# Exploring a nanobody's interface with LolA

The target was the outer membrane lipoprotein carrier protein LolA from Spirochaetota.

Target sequence: MKISRKAAFLQIILLIIMMLNSDASAFRFDFTTVSDIVDNIKKRFSKIDSYQANFTIVSEKMGKTKQQTGIIRYKADNKLSIEFTQPYGQKIVSNGRMMWIYIPSMNVVAEQDLNPDSGIFSPGTKSGLNWLFSKYHYRFDSKDQPAAQEDGTKEYTLFLKQKESRRGFRKLKLWVTEKYFIVRARGETTSGKTIDITFSNLKIDAGLSNSMFKFDIPARARVIKNPMIAEE

Starting nanobody, numbered sequentially along the chain: QVKLQESGGGLVQPGESLTLSCAVSVRTLRIILIGWYRQAPGKQREMVASIYDDGLLVYLDSVKGRFTVSRDNTKNTVKLQMNSLKPEDTAIYYCNAILRSRYVSDTYWGQGTQVTVSS

A model of the two together, with the target as the first chain:
């Protein structure tokens, strides 16, 4: 006879509740682990059909800083649109099978296949999020989590360290709200560049059309095919 | 209702100084990033100077060493000290802030203040 894991789990939960009701008034129980937060981030994202947000990117290398701004749009599964307002006209578009990176100042389009075996994923999508957490060790950034802010709200701060020394971000910090939204990310690349991304004006399930995730290559643009190489 | 109110713009001669100020109307939202953008006629809006909640400062390369952004938390304001002004600094200057509510962040813009450096 098989013992149901749910039935045994329920009995354990009921016993804990009975013990807590006898003594719980004296103590707070907080067993939230970093893995629980990561699982909840993934779960939250898996329920989203679409999102749109503004972003602000600040990057620094060797004392030189740049700021970039724009609008990111996502639609399930794995459709992505990033339209820069600074620098104006730059775009990154994915329809889930192909990704285009358009740099109008250079009149160049990078055209990249996103097949699953390539290991190249758009980080603002479900697949990109899953890839991120698969490639990094993660922990809370400090012992006191969620961290209380000046206004009395609480945020989780996660520290991510690359499992293997590869290209990309050597380490990342994520700011995560109590509703499991990533509202800020800060990373350091292996080349020593610091990148800080802040998201704002988040709108969820806004009914984005598929046409927002199409890219028409400009007639005179130079096309570079499959310039990205996945790392193992 | 959140408002960003700029002040301190005006007409100056080359080499002179101005101080712009931006007041944030609410204290119940945390300021994550606040700073200044500018837009000259016929040009794209560009970041001039920004300050993060952890004190990180970001400057446009052409204003580094001449402009200083600072924040006064007691008055809930941000200031831009603009020294050694040049005709190329002529623009409408906008305050911009990212304010964190309980669960999300929102971006806000001021109405702008004119800075004119005569040639």
């Amino acid at each position: 006879m098989k013992i149901s894991r749910k039935a045994a789990f329920l009995q354990i939960i009921l016993l804990i509740i009975m013990m807590l009701n006898s003594d719980a008034s004296a103590f707070r129980f907080d067993f939230t682990t970093v893995s629980d937060i990561v699982d909840n981030i993934k779960k939250r994202f898996s329920k989203i059909d679409s999102y749109q947000a503004n972003f602000t990117i600040v990057s620094e290398k060797m004392g030189k800083t740049k700021q970039q701004t724009g609008i990111i749009r996502y639609k399930a599964d794995n459709k992505l649109s990033i339209e820069f307002t600074q620098p104006y006209g730059q775009k990154i578009v994915s329809n889930g099978r192909m990704m285009w990176i358009y740099i109008p100042s250079m009149n160049v389009v990078a055209e990249q296949d996103l097949n699953p075996d390539s290991g190249i994923f758009s980080p603002g999508t479900k697949s990109g999020l899953n890839w991120l957490f698969s490639k990094y060790h993660y922990r809370f950034d400090s012992k006191d989590q969620p961290a209380a802010q000046e206004d009395g709200t609480k945020e989780y701060t996660l520290f991510l360290k690359q499992k293997e020394s590869r290209r990309g971000f050597r380490k990342l910090k994520l700011w995560v709200t109590e509703k499991y939204f990533i509202v800020r990310a800060r990373g350091e690349t292996t080349s020593g560049k610091t990148i800080d991304i802040t998201f704002s004006n988040l709108k969820i399930d806004a009914g984005l059309s598929n046409s927002m995730f199409k890219f028409d290559i400009p007639a005179r643009a130079r096309v570079i095919k499959n310039p990205m190489i996945a790392e193992e | 209702q959140v408002k960003l109110q700029e002040s301190g713009g005006g007409l100056v001669q080359p080499g002179e100084s101005l101080t712009l100020s931006c007041a944030v109307s609410v204290r119940t939202l945390r300021i994550i990033l606040i700073g200044w953008y500018r837009q000259a006629p016929g040009k794209q809006r560009e970041m001039v100077a920004s300050i993060y909640d952890d004190g990180l400062l970001v400057y446009l390369d052409s204003v580094k060493g001449r402009f200083t952004v600072s924040r006064d938390n007691t008055k809930n304001t941000v200031k831009l000290q603009m020294n050694s002004l040049k005709p190329e600094d002529t623009a409408i200057y906008y305050c911009n802030a990212i304010l964190r509510s309980r669960y999300v962040s929102d971006t806000y813009w001021g109405q702008g203040t004119q800075v004119t450096v005569s040639s």

All the structures and effects described here were computed rather than measured, so they remain unverified predictions.

## The CDR1 and CDR3 loops

The substitution R30->S, in the binder's CDR1, left the predicted stability of the complex about the same. R30 had formed a salt bridge with LolA's E155, and had both hydrogen-bonded to and rested against LolA's Q149. The much shorter serine only grazed Q149.

Giving up those contacts at so little cost suggested that they contributed little overall. Charged groups must shed water to pair up, which can cancel much of the benefit. The substitution was not kept.

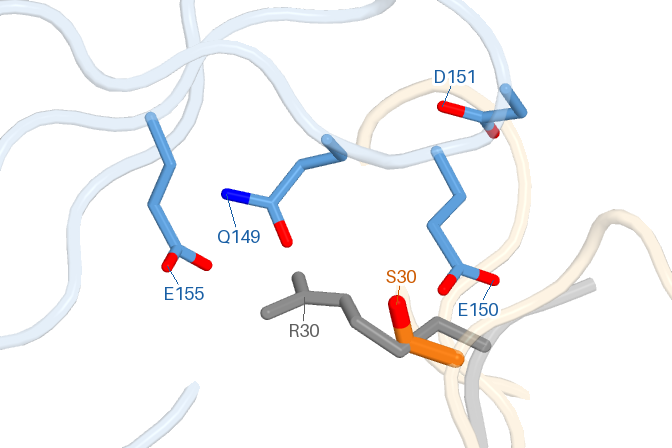
R30->S near LolA's Q149, D151 and E155, with the old side chain in gray, the new one in orange and target residues in blue. Only one of the repeated predictions is pictured each time, with dashes for its possible hydrogen bonds; the description keeps to bonds found in a majority of the models.

Binding was next evaluated for S101->G in CDR3, which was predicted to help. The serine had made no lasting contact with the target, and the glycine merely brushed LolA's T153. Farther along the loop, however, binder V104 gained a contact with LolA's F181.

Glycine allows backbone angles that are difficult for other residues, so it may have let CDR3 settle with these hydrophobic side chains together. This mutant became the best design so far, and G101 was carried forward.

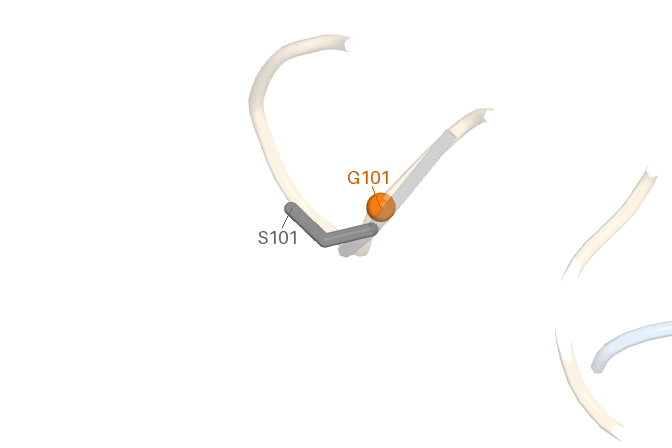
S101->G in the binder, with no target residue near enough to be drawn.

With L33->F in CDR1, the predicted affinity for the target fell. Leucine had sat against T56 on a LolA strand, whereas phenylalanine found no stable partner. A larger hydrophobic side chain helps only if it fits, and the rigid ring was probably the wrong size or shape for this spot. The design kept its leucine.

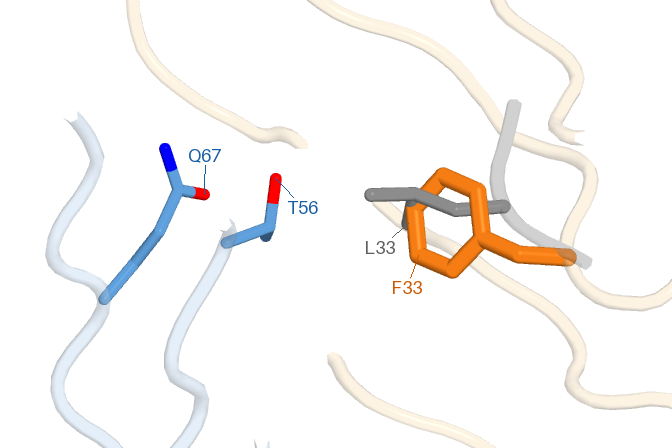
L33->F, shown with LolA's T56 and Q67.

## CDR3 position 100 and the flanks of CDR2

After R100->I in CDR3, the binder was expected to bind far more loosely. Arginine had formed a salt bridge with LolA's E155. Isoleucine lay against LolA's T198 instead, and the nanobody adopted a different pose.

A short, uncharged side chain cannot replace arginine's pairing with a glutamate, and the shift suggested that this pairing helped position the binder. Although binder R30 reached the same glutamate, the two arginines did not appear equally important. R100 stayed.

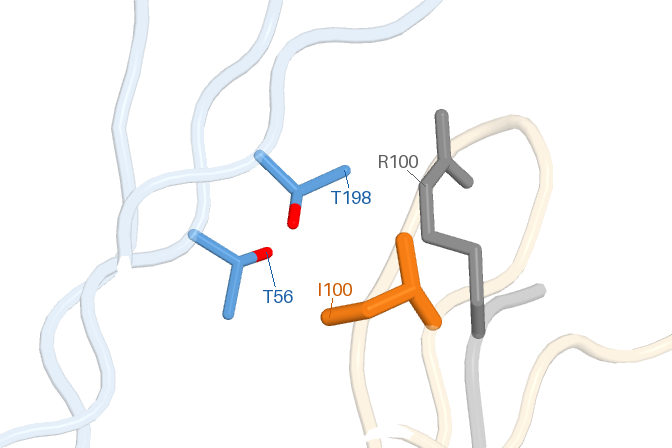
R100->I with LolA's T56 and T198, the earlier binder overlaid on the new pose.

The binder was then altered by V58->H in CDR2, and its modelled grip loosened. The binder's valine had touched a LolA valine that also happens to be numbered V58. Histidine maintained that contact and reached LolA's T65 as well, so the contacts alone did not explain the loss. One possibility was that a polar ring made a poorer neighbour for the target's valine. The substitution was dropped.

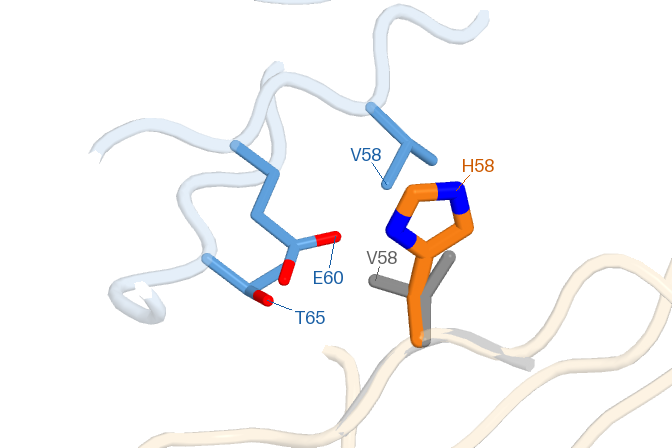
Binder V58->H with LolA's V58, E60 and T65, the earlier binder overlaid on the new pose.

Compared with the best design so far, S50->D in CDR2 gave far weaker predicted binding. Serine had made only glancing contact with LolA's Q67, yet with aspartate the binder could not be placed reliably on the target.

That left no trustworthy new contacts to interpret. Aspartate is larger than serine and negatively charged, and it may have been costly to bury without a compensating charge. S50 was retained.

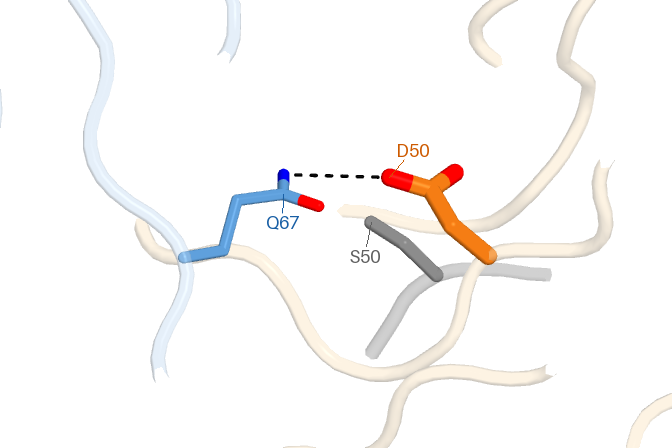
S50->D, shown with LolA's Q67.

The computed outcome of R100->G was a greatly destabilized complex. Glycine removed the side chain that had paired with LolA's E155, and no dependable binding arrangement emerged. Extra loop flexibility could have contributed, but isoleucine had also fared very badly here, so the simplest shared explanation was the loss of arginine's reach and charge. The mutant was set aside.

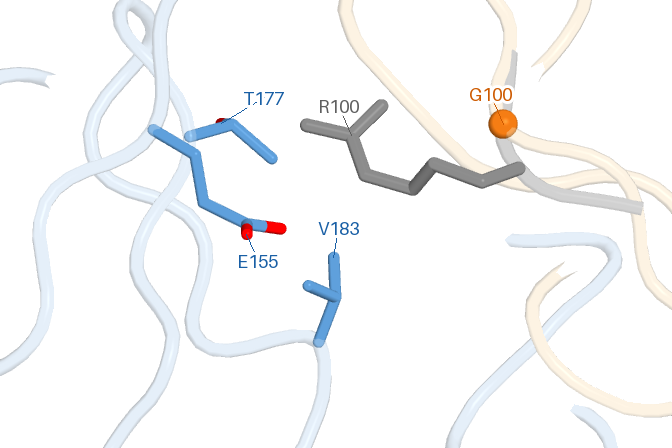
R100->G, shown with LolA's E155, T177 and V183.

## Opposite LolA's T56, V58 and Q67

When L33->I in CDR1 was evaluated, it improved predicted binding. Isoleucine rested on LolA's T56 just as leucine had. Elsewhere, binder S50 gained a hydrogen bond to LolA's Q67, while binder V58 lost its contact with LolA's V58.

Leucine and isoleucine are the same size, but isoleucine branches closer to the backbone. That difference may have seated the neighbouring surface more favorably. Together with the phenylalanine mutant, it suggested a site that suited a medium-sized aliphatic side chain and was sensitive to its shape. I33 joined G101 in the best design so far.

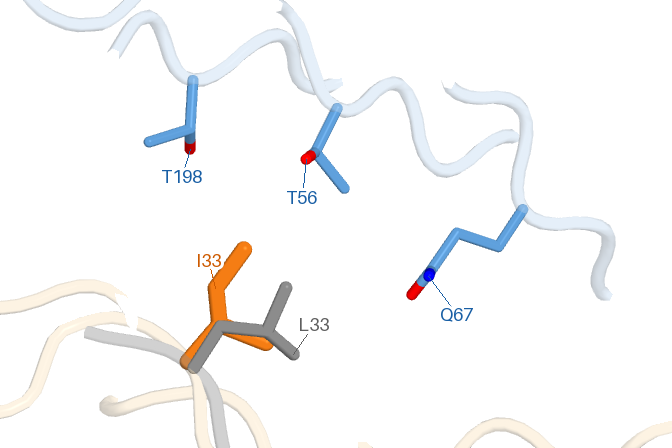
L33->I, shown with LolA's T56, Q67 and T198.

With Y52->L in CDR2, the modelled affinity rose. In the preceding design, tyrosine had leaned on LolA's V58 and hydrogen-bonded to its Q67. Leucine kept the valine contact, gave up the hydrogen bond and touched LolA's D196.

Other binder residues adjusted too. I32 came against LolA's R184, L56 moved from LolA's V58 to its T65, and L57 gained a backbone hydrogen bond to that same threonine. The smaller side chain may have let the surrounding loops fit more closely, outweighing the lost bond. L52 was carried forward with I33 and G101.

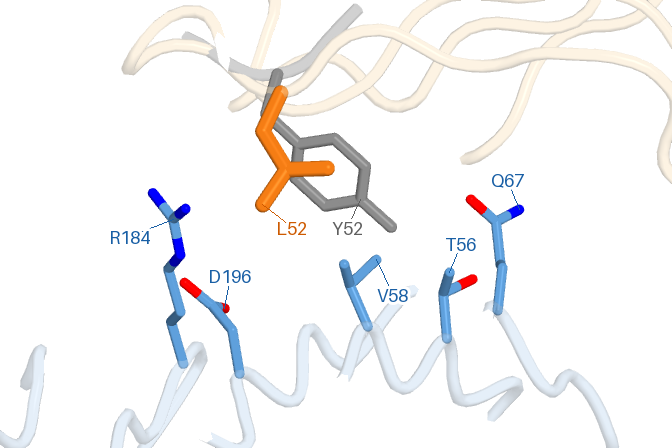
Y52->L, shown with LolA's T56, V58, Q67, R184 and D196.

## LolA's charged patches and the T65 strand

After R100->Y in CDR3, the binder was predicted to hold on more loosely. Arginine had paired with LolA's E155 and, in this design, also lay against its V183. Tyrosine contacted LolA's E155, W175 and V183 and hydrogen-bonded to W175, while binder R30 lost its hydrogen bond to LolA's Q149.

The setback was milder than those with isoleucine or glycine, although those were made in an earlier design. A long, polar aromatic side chain perhaps replaced some of arginine's packing, but it could not supply the charge. R100 again stayed.

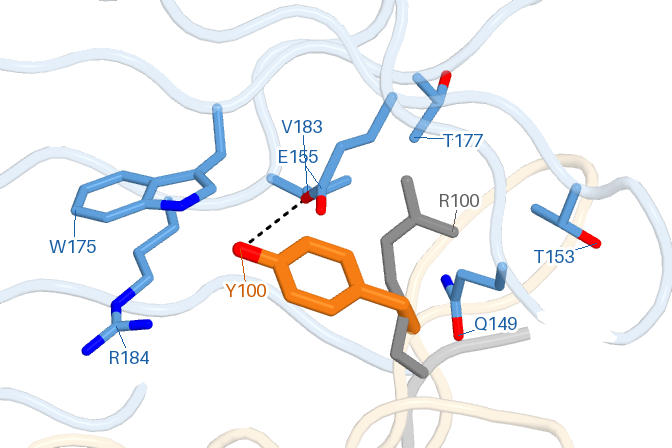
R100->Y among LolA residues including Q149, E155, W175 and V183.

Altering CDR2 by L56->R kept the binder's predicted grip about as it was. Leucine had rested on LolA's T65. Arginine instead formed a salt bridge with LolA's D196, but also approached the target's positive R184 and R186. Meanwhile, binder D54 ended up near the similarly negative D196, and binder L52 lost touch with that residue.

On a patch of mixed charge, the new attraction was plausibly cancelled by repulsion and lost packing. The substitution was not adopted.

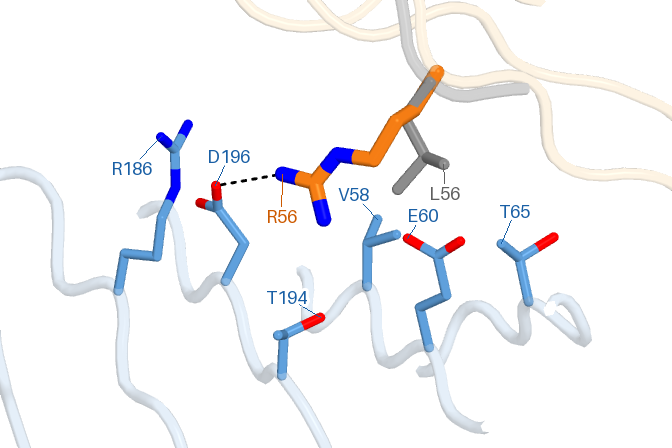
L56->R among LolA residues including V58, T65, R186 and D196.

Against the best design so far, Y103->P in CDR3 was computed to bind far more weakly. Y103 had made a backbone hydrogen bond to LolA's T177 and lain against its K179. With proline, the binder's position on the target became uncertain.

Proline restricts the backbone, has no amide hydrogen to donate and lacks tyrosine's broad ring. Any of these could have disrupted the loop's fit, and this mutant could not distinguish among them. Y103 was retained.

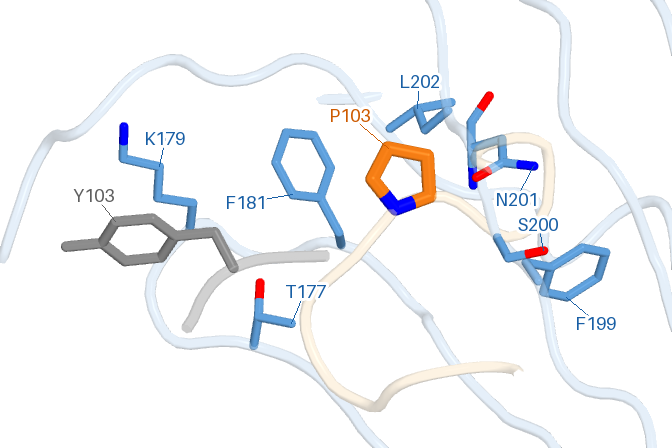
Y103->P overlaid on the earlier design's pose, with LolA residues including T177, K179 and F181.

The substitution L57->K in CDR2 left the modelled stability of the complex essentially unchanged. Both residues made the same backbone hydrogen bond to LolA's T65, which probably explained why such different side chains were interchangeable. Binder V104 lost its contact with LolA's F181 without an evident penalty, a reason not to credit that contact alone for the earlier gain from G101. The design kept L57.

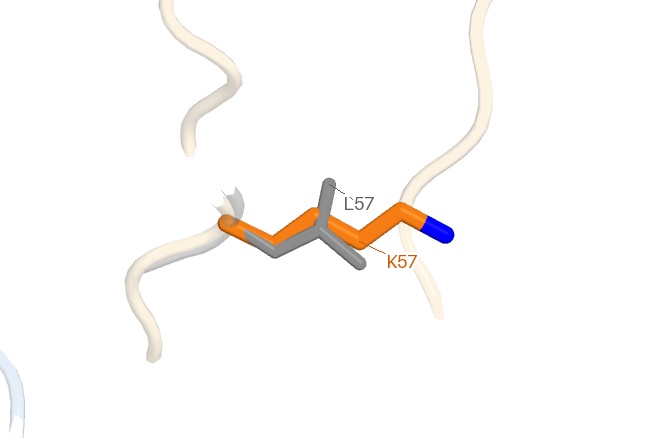
L57->K in the binder, with no target residue near enough to be drawn.

Binding was also evaluated for I32->H in CDR1, which was predicted to hurt. Isoleucine had lain against LolA's R184, and histidine touched both that arginine and LolA's T198. However, binder R100 now sat close to the like-charged R184, and binder R30 lost its salt bridge with LolA's E155.

Since removing R30's charge had cost little earlier, the repulsion at R100 or a poorer fit of the polar ring seemed the likelier cause. The substitution was discarded.

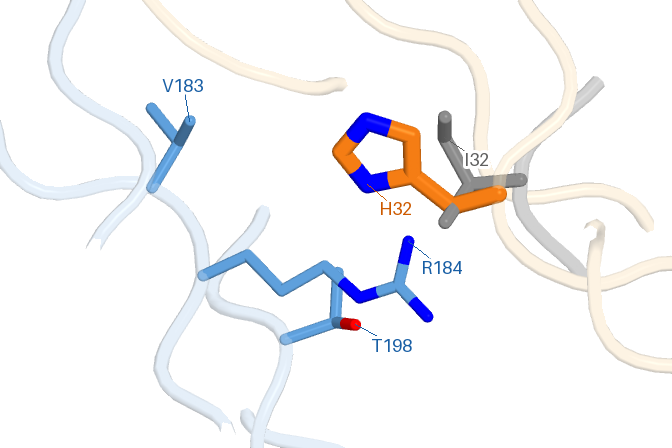
I32->H, shown with LolA's V183, R184 and T198.

## The interface as a whole

The best design overall combined L33->I, Y52->L and S101->G. It was predicted to bind far better than the starting nanobody, and its interface was modelled with confidence.

Final sequence: QVKLQESGGGLVQPGESLTLSCAVSVRTLRIIIIGWYRQAPGKQREMVASILDDGLLVYLDSVKGRFTVSRDNTKNTVKLQMNSLKPEDTAIYYCNAILRGRYVSDTYWGQGTQVTVSS

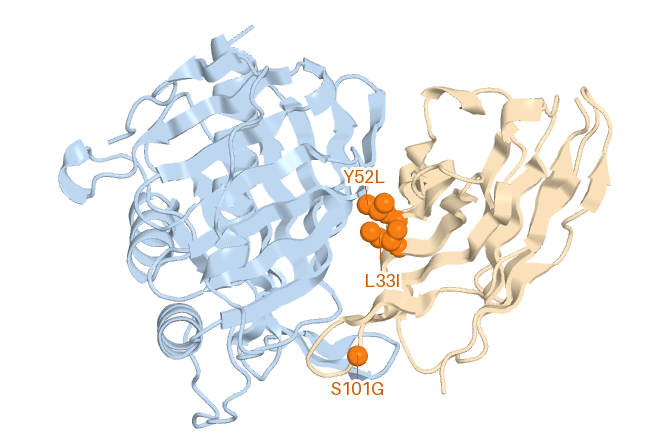
The whole final complex, with LolA in pale blue, the binder in pale orange and the side chains that differ from the start as orange spheres.

The predictions favored a binder with a long, positive side chain at position 100, facing LolA's E155, where arginine beat every replacement tried. In the same loop they preferred glycine to serine at 101, and tyrosine to proline at 103. Against LolA's strands they favored aliphatic side chains of modest size: binder I32 on target R184, I33 on target T56, L52 on target V58 and D196, and binder V58 along target T65 to Q67. A small, neutral serine at 50 suited LolA's Q67.

The final model also paired binder D53 and D54 with LolA's R184 and R186, and joined binder S105 and T107 to LolA's N201 through backbone hydrogen bonds, though no mutant tested these positions. Binder positions 30, 56 and 57 each tolerated the one substitution tried.

The predictions argued against aromatic rings at binder positions 32, 33, 52 and 58, aspartate at 50, proline at 103 and loss of the positive charge at 100. Overall, they favored keeping R100 paired with LolA's E155 and fitting compact side chains against the target's strands.